# A minibinder for 3-oxoacyl-[acyl-carrier-protein] reductase

The target is 3-oxoacyl-[acyl-carrier-protein] reductase from the FCB group of bacteria.

Target sequence: MYNPFSLSGKKIIITGASSGIGRQCAIDCSKMGATVILVARNEKRLKETQKEMQQSERHSYYSIDLGQPDRIKELVETIVVTHGKLDGFIHAAGIEKTLPVKLLSIDDYETLFRVNTLSAFEFIRCFSNKKFFNDNGHIVLLSSITSIIGRGGVAAYAASKGAMVSAVRSMALELARKGICINCVSPGTILTPMMQDFLSTLSEEDYKKRIDGFPLGLGEVTDVSQLCLFLLSNASRWITGQNIVIDGGYTSR

Starting binder: RPLTFKELKELFNKNVPGSELMREIFELFADNLEFFQDFDMALEVFAEIIEEYASMSPEEREEFDNM

The two are predicted to dock like this:
């Protein structure tokens, strides 16, 4: 059957693959025929993700602290020895911190940037070398709608996510010479069991205010992972340098 | 097992009964929680903020509370 979204034969690194959007991306990529290299800190949860994937023995995982981006080149070299050149990358790893501006230290900014931003940039630097990454490959970075809307208390988080949105416009122009596409995805609120638990603690009035902000209601992890699949596939070969917002209409008002 | 929001609120109330600044921080956290992508991590990070405040000396807390 013709499938323009097929990832058959593609080799894809996914960071943040032990939970949330990254985990769902790994599962969905495996269903589309990809070989997936899972990267996160928690080895036990990485093994759990791998067991849920189609053809689980085809995939591999690596436990690493992305707060140490200087370790990433060695990791990429190790992966390429085992799997050959890569075809795709999803950066779904991230950490969050809420503090008012008067309490955000330089160390707070650096900690968030190392995991959310600089680790992705180091992977991409490796992928600019053709001995690690194939021509016509696809790169997807998970940003957030907080990169384009204002909210108090999230300046460091929003800055780390917004830096990727800004950088991909420049990186896309350079990588286009090799046919490589690079894009950000900016999700809104995803309804997970833990989000549902939190929402249940709210008054009816507060709950309604939060839900009413989303014309299509809250999202599911598969809403985001399916967009990431499309952006990894050949069907998206003419999309690059973009920040694609997927938020049920939240930011359109 | 992962911390729940109810457990975090109990930890806050136990350890931070008299800080207006910490209450402001908790309210900002709760207002933004739905926009974060890793809820377990977000709750754990905030628990660390609570524990850091609780470990302060009385002199350190006074300085913090007056910022």
């Amino acid at each position: 059957m013709y499938n323009p979204f097929s990832l058959s034969g593609k080799k894809i690194i996914i960071t943040g693959a032990s939970s949330g959007i990254g985990r769902q991306c790994a599962i969905d990529c495996s269903k589309m025929g990809a070989t997936v290299i899972l990267v996160a800190r928690n080895e036990k949860r990485l093994k759990e993700t791998q067991k849920e994937m189609q053809q689980s023995e085809r995939h591999s995982y690596y436990s690493i602290d992305l707060g140490q981006p200087d370790r990433i080149k060695e990791l990429v070299e190790t992966i390429v020895v085992t799997h050959g050149k890569l075809d795709g990358f999803i950066h779904a790893a991230g950490i969050e911190k809420t503090l008012p501006v008067k309490l955000l230290s330089i160390d707070d900014y650096e900690t968030l940037f190392r995991v959310n931003t600089l680790s992705a940039f180091e992977f991409i630097r490796c992928f600019s070398n053709k001995k690690f990454f194939n021509d016509n490959g696809h790169i997807v970075l998970l940003s957030s709608i907080t990169s384009i809307i204002g909210r108090g208390g999230v300046a460091a988080y929003a800055a780390s996510k917004g830096a990727m949105v800004s950088a991909v416009r420049s990186m896309a122009l350079e990588l286009a010479r090799k046919g490589i596409c690079i894009n950000c995805v900016s999700p809104g609120t995803i309804l997970t069991p833990m989000m549902q638990d939190f929402l249940s603690t709210l008054s009816e009035e507060d709950y309604k205010k939060r839900i009413d902000g989303f014309p299509l209601g809250l999202g599911e992890v598969t809403d985001v992972s399916q967009l990431c699949l499309f952006l990894l596939s050949n069907a998206s070969r003419w999309i690059t340098g973009q920040n694609i917002v997927i938020d049920g209409g939240y930011t359109s008002r | 097992r992962p911390l729940t929001f109810k457990e975090l609120k109990e930890l806050f109330n136990k350890n931070v009964p008299g800080s207006e600044l910490m209450r402001e921080i908790f309210e900002l956290f709760a207002d933004n929680l739905e926009f974060f992508q890793d809820f377990d991590m977000a709750l754990e990070v905030f628990a660390e903020i609570i524990e850091e405040y609780a470990s302060m000396s009385p002199e350190e807390r006074e300085e913090f509370d007056n910022m």

All structures and binding effects here come from computation, not from measurement.

## The central loop and its neighbours

The binder's loop residue Phe36 lies against the target's Glu96, Val154 and Tyr157. Would Phe36Ala likely compromise the binder's hold?

Unlikely; the hold is predicted to tighten, and this mutant becomes the reference, the design on which further mutations are made. Ala36 only grazes Glu96, so the ring may have crowded the site despite its contacts.

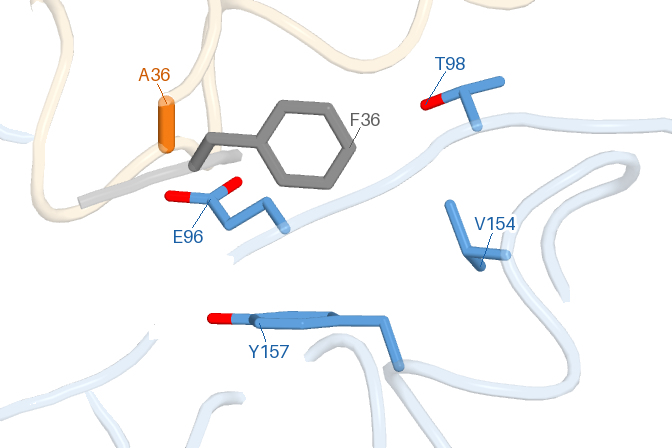
Phe36Ala, with the old side chain gray, the new one orange, and the target's Glu96, Val154 and Tyr157 blue. Here and below, any dashes link polar atoms that lie close in one sampled model; the discussion ignores those that don't recur across predictions.

In binder helix 2, Glu34 forms a salt bridge with target Arg210, while the loop's Gln37 hydrogen-bonds to target Glu96, Ser143 and Lys161. Would Glu34Asp+Gln37Val be expected to raise or lower binding?

Lower it sharply, with no reliable bound arrangement found. Valine lacks glutamine's polar tip and aspartate has less reach than glutamate; either could be responsible.

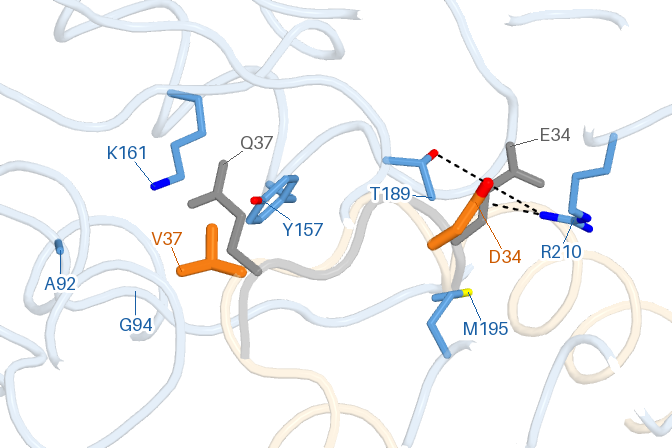
Glu34Asp+Gln37Val beside target Lys161, Thr189 and Arg210.

Leu33, in binder helix 2, rests on target Phe198. Would the binder bind better or worse after Leu33Tyr?

Neither; predicted binding is similar, and the reference stays. Tyr33 also meets Phe198, suggesting that a ring does the same job as leucine.

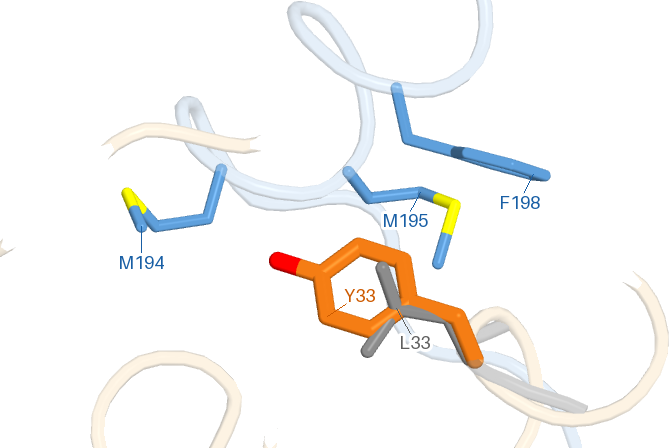
Leu33Tyr near target Met194, Met195 and Phe198.

Binder Glu34 pairs with target Arg210, and Phe39 in helix 3 touches target Met194, Met195 and Phe198. Would Glu34Met+Phe39Leu likely weaken the hold?

Unlikely; the modelled hold strengthens, and both mutations are kept. Met34 gives up the salt bridge but lies along Thr189, Met195 and Arg210 of the target, while Leu39 retains both methionine contacts. Binder Gln37 loses its bond to target Lys161. Nonpolar packing may outweigh these losses, though neither mutation can be credited alone.

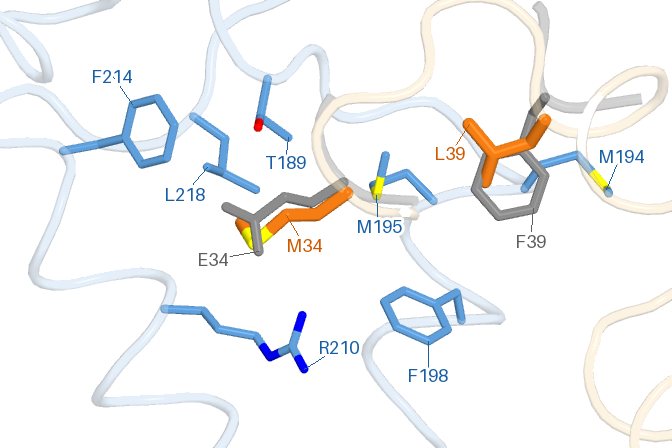
Glu34Met+Phe39Leu among target Thr189, Met194, Met195 and Arg210.

Phe29, in binder helix 2, leans on target Thr98. Relative to the reference, would Phe29Asn be expected to raise or lower binding?

Lower it, most likely. Asn29 adds a hydrogen bond to the Thr98 backbone, but among other shifts, binder Asp40 loses its salt bridge to target Arg45. The new bond may not repay the loss of the ring.

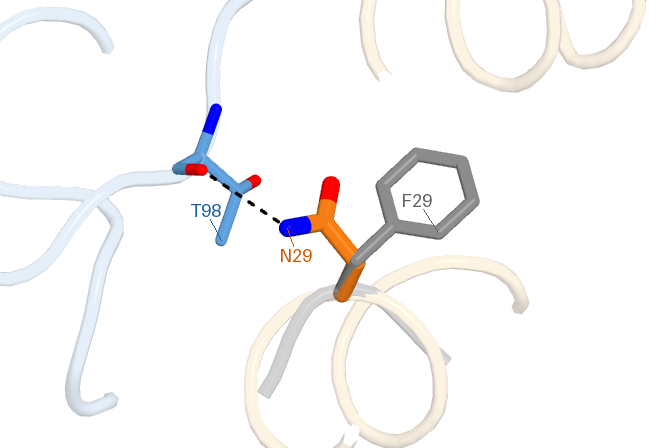
Phe29Asn next to target Thr98.

Ile25, in binder helix 2, covers target Leu99, Pro100 and Leu103. Binder Met34 meets target Thr189, Met195 and Arg210, and Gln37 bonds to target Glu96 and Ser143. Would binding be better or worse after Ile25Tyr+Met34His+Gln37Arg?

Far worse, by prediction. Tyr25 loses Leu99, His34 bonds to Arg210 but loses Met195, and Arg37 comes close to target Lys161. Repulsion between these last two is a plausible contributor.

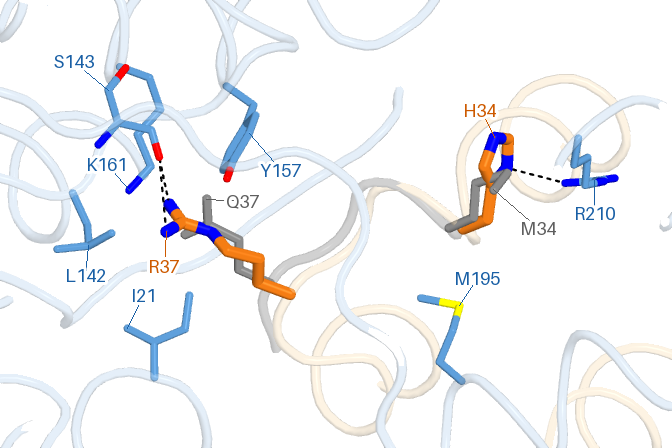
Met34His+Gln37Arg with target Ser143, Lys161, Met195 and Arg210.

Near the binder's N-terminus, Leu3 brushes target Met194. In helix 2, Asp31 forms a salt bridge with target Arg210, which Met34 also touches. Would Leu3Phe+Asp31Glu+Met34Lys likely compromise the hold?

Yes, the predicted hold suffers severely, and no dependable placement emerges. Lys34 might repel Arg210, but there are no contacts to confirm this.

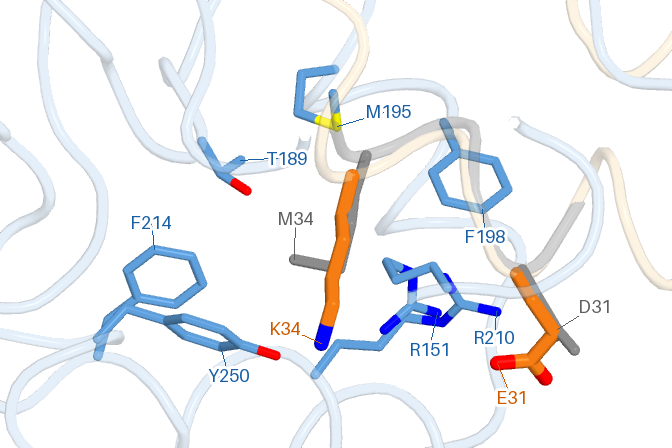
Asp31Glu+Met34Lys near target Arg151, Met195 and Arg210.

## The helical faces

Leu28, in binder helix 2, nestles among target Thr98, Pro100, Gly152 and Gly153. Would Leu28Lys be expected to raise or lower binding?

Lower it greatly. Lys28 keeps only the Gly152 contact. This patch probably suits a compact nonpolar side chain and offers little to compensate a charge.

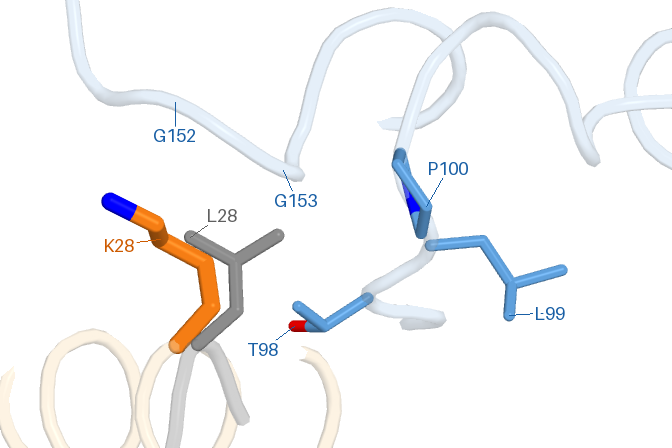
Leu28Lys among target Thr98, Pro100, Gly152 and Gly153.

Lys6, in binder helix 1, has no lasting contact with the target. Would the binder bind better or worse after Lys6Arg?

Neither; computed binding is similar, so lysine stays. Arg6 forms a salt bridge with target Asp197, bonds to Ser200 and touches Thr201. Such peripheral contacts may gain little because water competes for them.

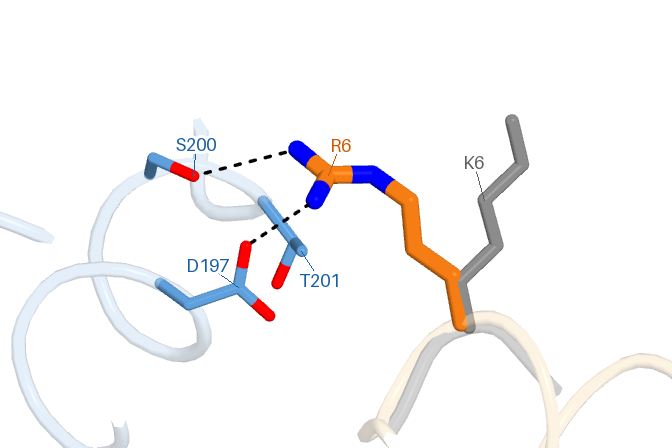
Lys6Arg beside target Asp197, Ser200 and Thr201.

Binder Leu28 occupies the patch around target Pro100, and Val45 in helix 3 rests on target Lys97. Would Leu28His+Val45Glu likely loosen the hold?

Yes, a large loss is predicted. His28 bonds to the target's Gly152 backbone but leaves Thr98 and Pro100. Glu45 only skims target Glu96, and binder Ile49 loses target Lys97 and Leu99. Together, the polar replacements seem to undo the packing along this target loop.

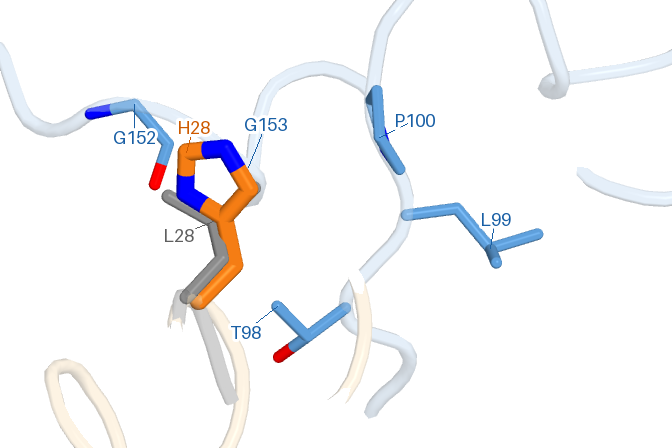
Leu28His with target Thr98, Pro100, Gly152 and Gly153.

With binder Leu28 on that same patch and Leu33 on target Phe198, would Leu28His+Leu33Arg be expected to raise or lower binding?

Lower it steeply, leaving no trustworthy model of the complex. Losing nonpolar packing at both sites is a possible cause, but the arginine's share is unknown.

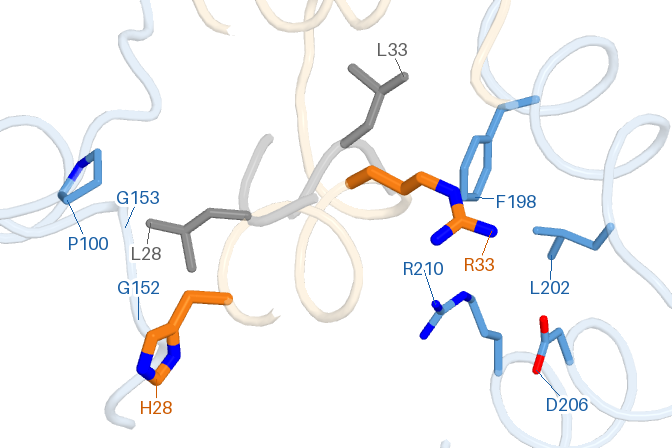
Leu28His+Leu33Arg near target Pro100, Gly152, Phe198 and Arg210.

Binder Ile25 touches target Leu99, Pro100 and Leu103, its helix neighbour Glu27 has no steady target partner, and Met41 in helix 3 meets target Ile95. Would binding be better or worse after Ile25Val+Glu27Arg+Met41Ile?

Better, as modelled, and this mutant becomes the reference. Val25 keeps only Pro100, Arg27 finds no steady partner, and Ile41 stays on Ile95. These contacts do not explain the gain.

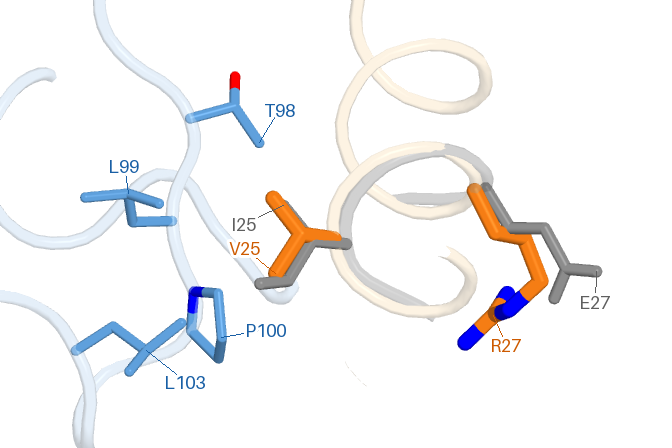
Ile25Val+Glu27Arg with target Leu99, Pro100 and Leu103.

## Around the target's Glu96 and Phe198

Phe5, in binder helix 1, lies on target Phe198 and Thr201. Binder Asp31 pairs with target Arg210, and Ala36 now sits against target Glu96. Would Phe5His+Asp31Leu+Ala36Gln likely compromise the hold?

Yes, heavily in the prediction, which cannot place the binder with confidence. Leucine cannot keep the salt bridge, histidine is more polar than phenylalanine, and glutamine may crowd the loop; any could contribute.

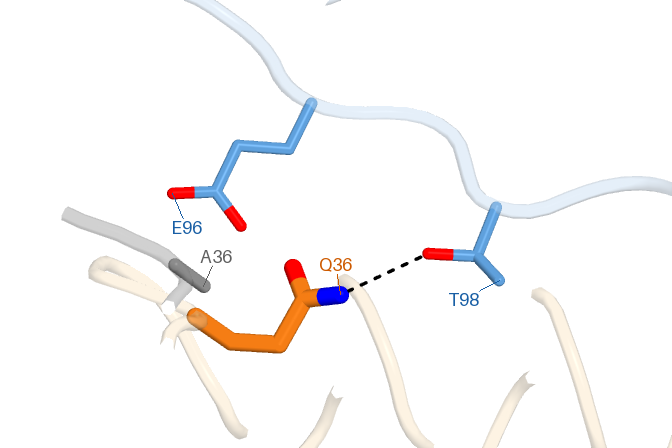
Ala36Gln beside target Glu96 and Thr98.

Binder Leu33 still contacts target Phe198. Would Leu33Phe be expected to raise or lower binding?

Neither; it would likely change little, so leucine remains. Phe33 keeps the Phe198 contact, as tyrosine does, again suggesting that a ring is tolerated without benefit.

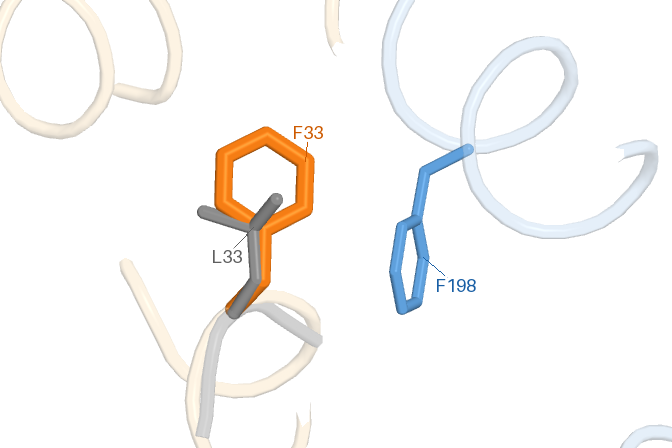
Leu33Phe next to target Phe198.

Ala42, in binder helix 3, hardly reaches target Glu96. Would the binder bind better or worse after Ala42Arg?

Worse, according to the prediction. Arg42 gains a salt bridge with Glu96 and a hydrogen bond to target Thr98, while binder Met34 loses target Met195. Fitting in a bulky, charged group may cost more than its bonds return.

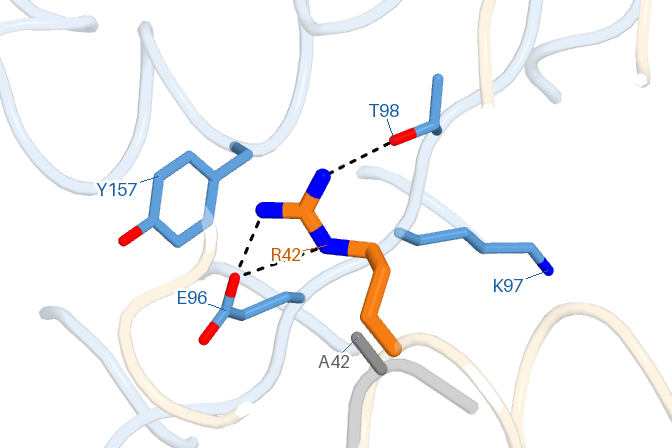
Ala42Arg among target Glu96, Lys97 and Thr98.

Binder Phe5 touches target Phe198 and Thr201, Ala36 meets target Glu96, and Gln37 bonds to the target's Ser143 backbone. Would Phe5Tyr+Ala36Phe+Gln37Ile likely weaken the hold?

Yes, the computed hold is far weaker. Tyr5 keeps the same partners, Phe36 regains target Val154 and Tyr157, and Ile37 trades the Ser143 bond for contact with target Ile21 and Pro187. Phe36 has already fared worse than alanine, and the lost bond may add to that cost.

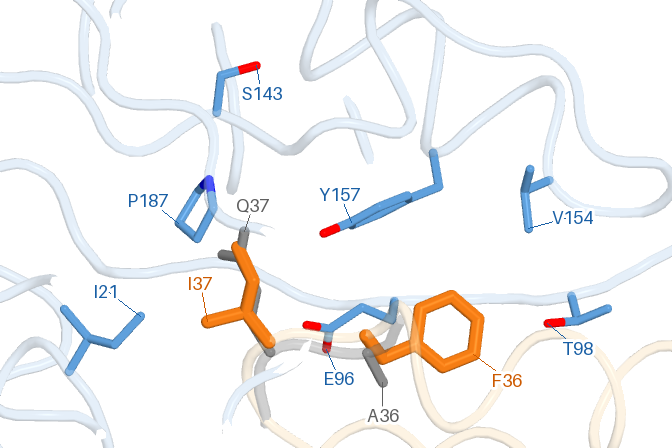
Ala36Phe+Gln37Ile with target Glu96, Ser143, Tyr157 and Pro187.

Binder Leu3 grazes target Met194, Val25 touches target Pro100, and Asp40 in helix 3 meets Met194 and forms a salt bridge with target Arg45. Would Leu3Ile+Val25Leu+Asp40Ser be expected to raise or lower binding?

Lower it, most likely. Ile3 remains marginal, Leu25 adds target Leu99 and Leu103, and Ser40 keeps Met194 but loses Arg45. The missing salt bridge may matter more than the added packing, though this mutant does not isolate it.

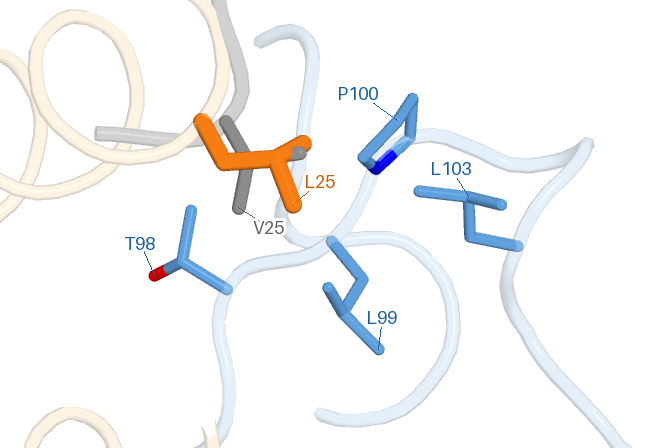
Val25Leu near target Leu99, Pro100 and Leu103.

## The whole interface

The best design carries Ile25Val+Glu27Arg+Glu34Met+Phe36Ala+Phe39Leu+Met41Ile and is predicted to bind far better than the start, with a confidently modelled interface.

Final binder: RPLTFKELKELFNKNVPGSELMREVFRLFADNLMFAQDLDIALEVFAEIIEEYASMSPEEREEFDNM

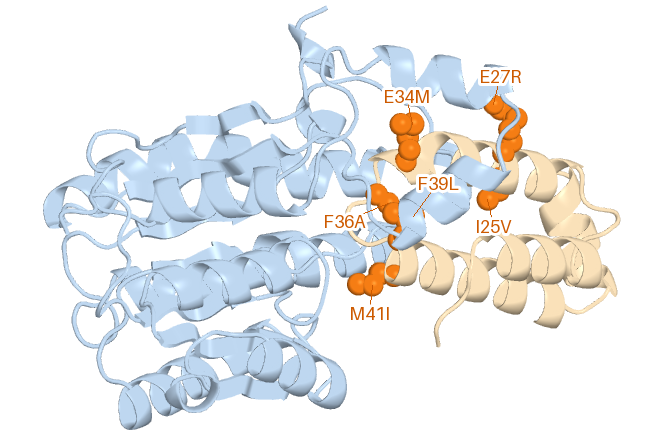
The final complex, with the target pale blue, the binder pale orange, and side chains changed from the start as orange spheres.

The predictions favor an interface carried by binder helix 2, the following loop and helix 3. Its nonpolar side chains include Leu28 on target Pro100, Phe29, and leucine or an aromatic residue at position 33 on target Phe198. Position 36 does best with a small alanine. Binder Val25, Arg27, Met34, Leu39 and Ile41 are favored only as parts of combinations.

The favored designs also keep binder Asp31 and Asp40 opposite target Arg210 and Arg45, and binder Gln37 bonded to the target's Ser143 backbone, although none of these is mutated alone. Binder Asn32 and Phe35, both against target Arg151, remain untested.

The predictions disfavor lysine at binder position 28, asparagine at 29, phenylalanine at 36 and arginine at 42, and less certainly histidine at 28 or positive charge at 34 and 37. Overall, they favor preserving a snug fit over adding hydrogen bonds or salt bridges.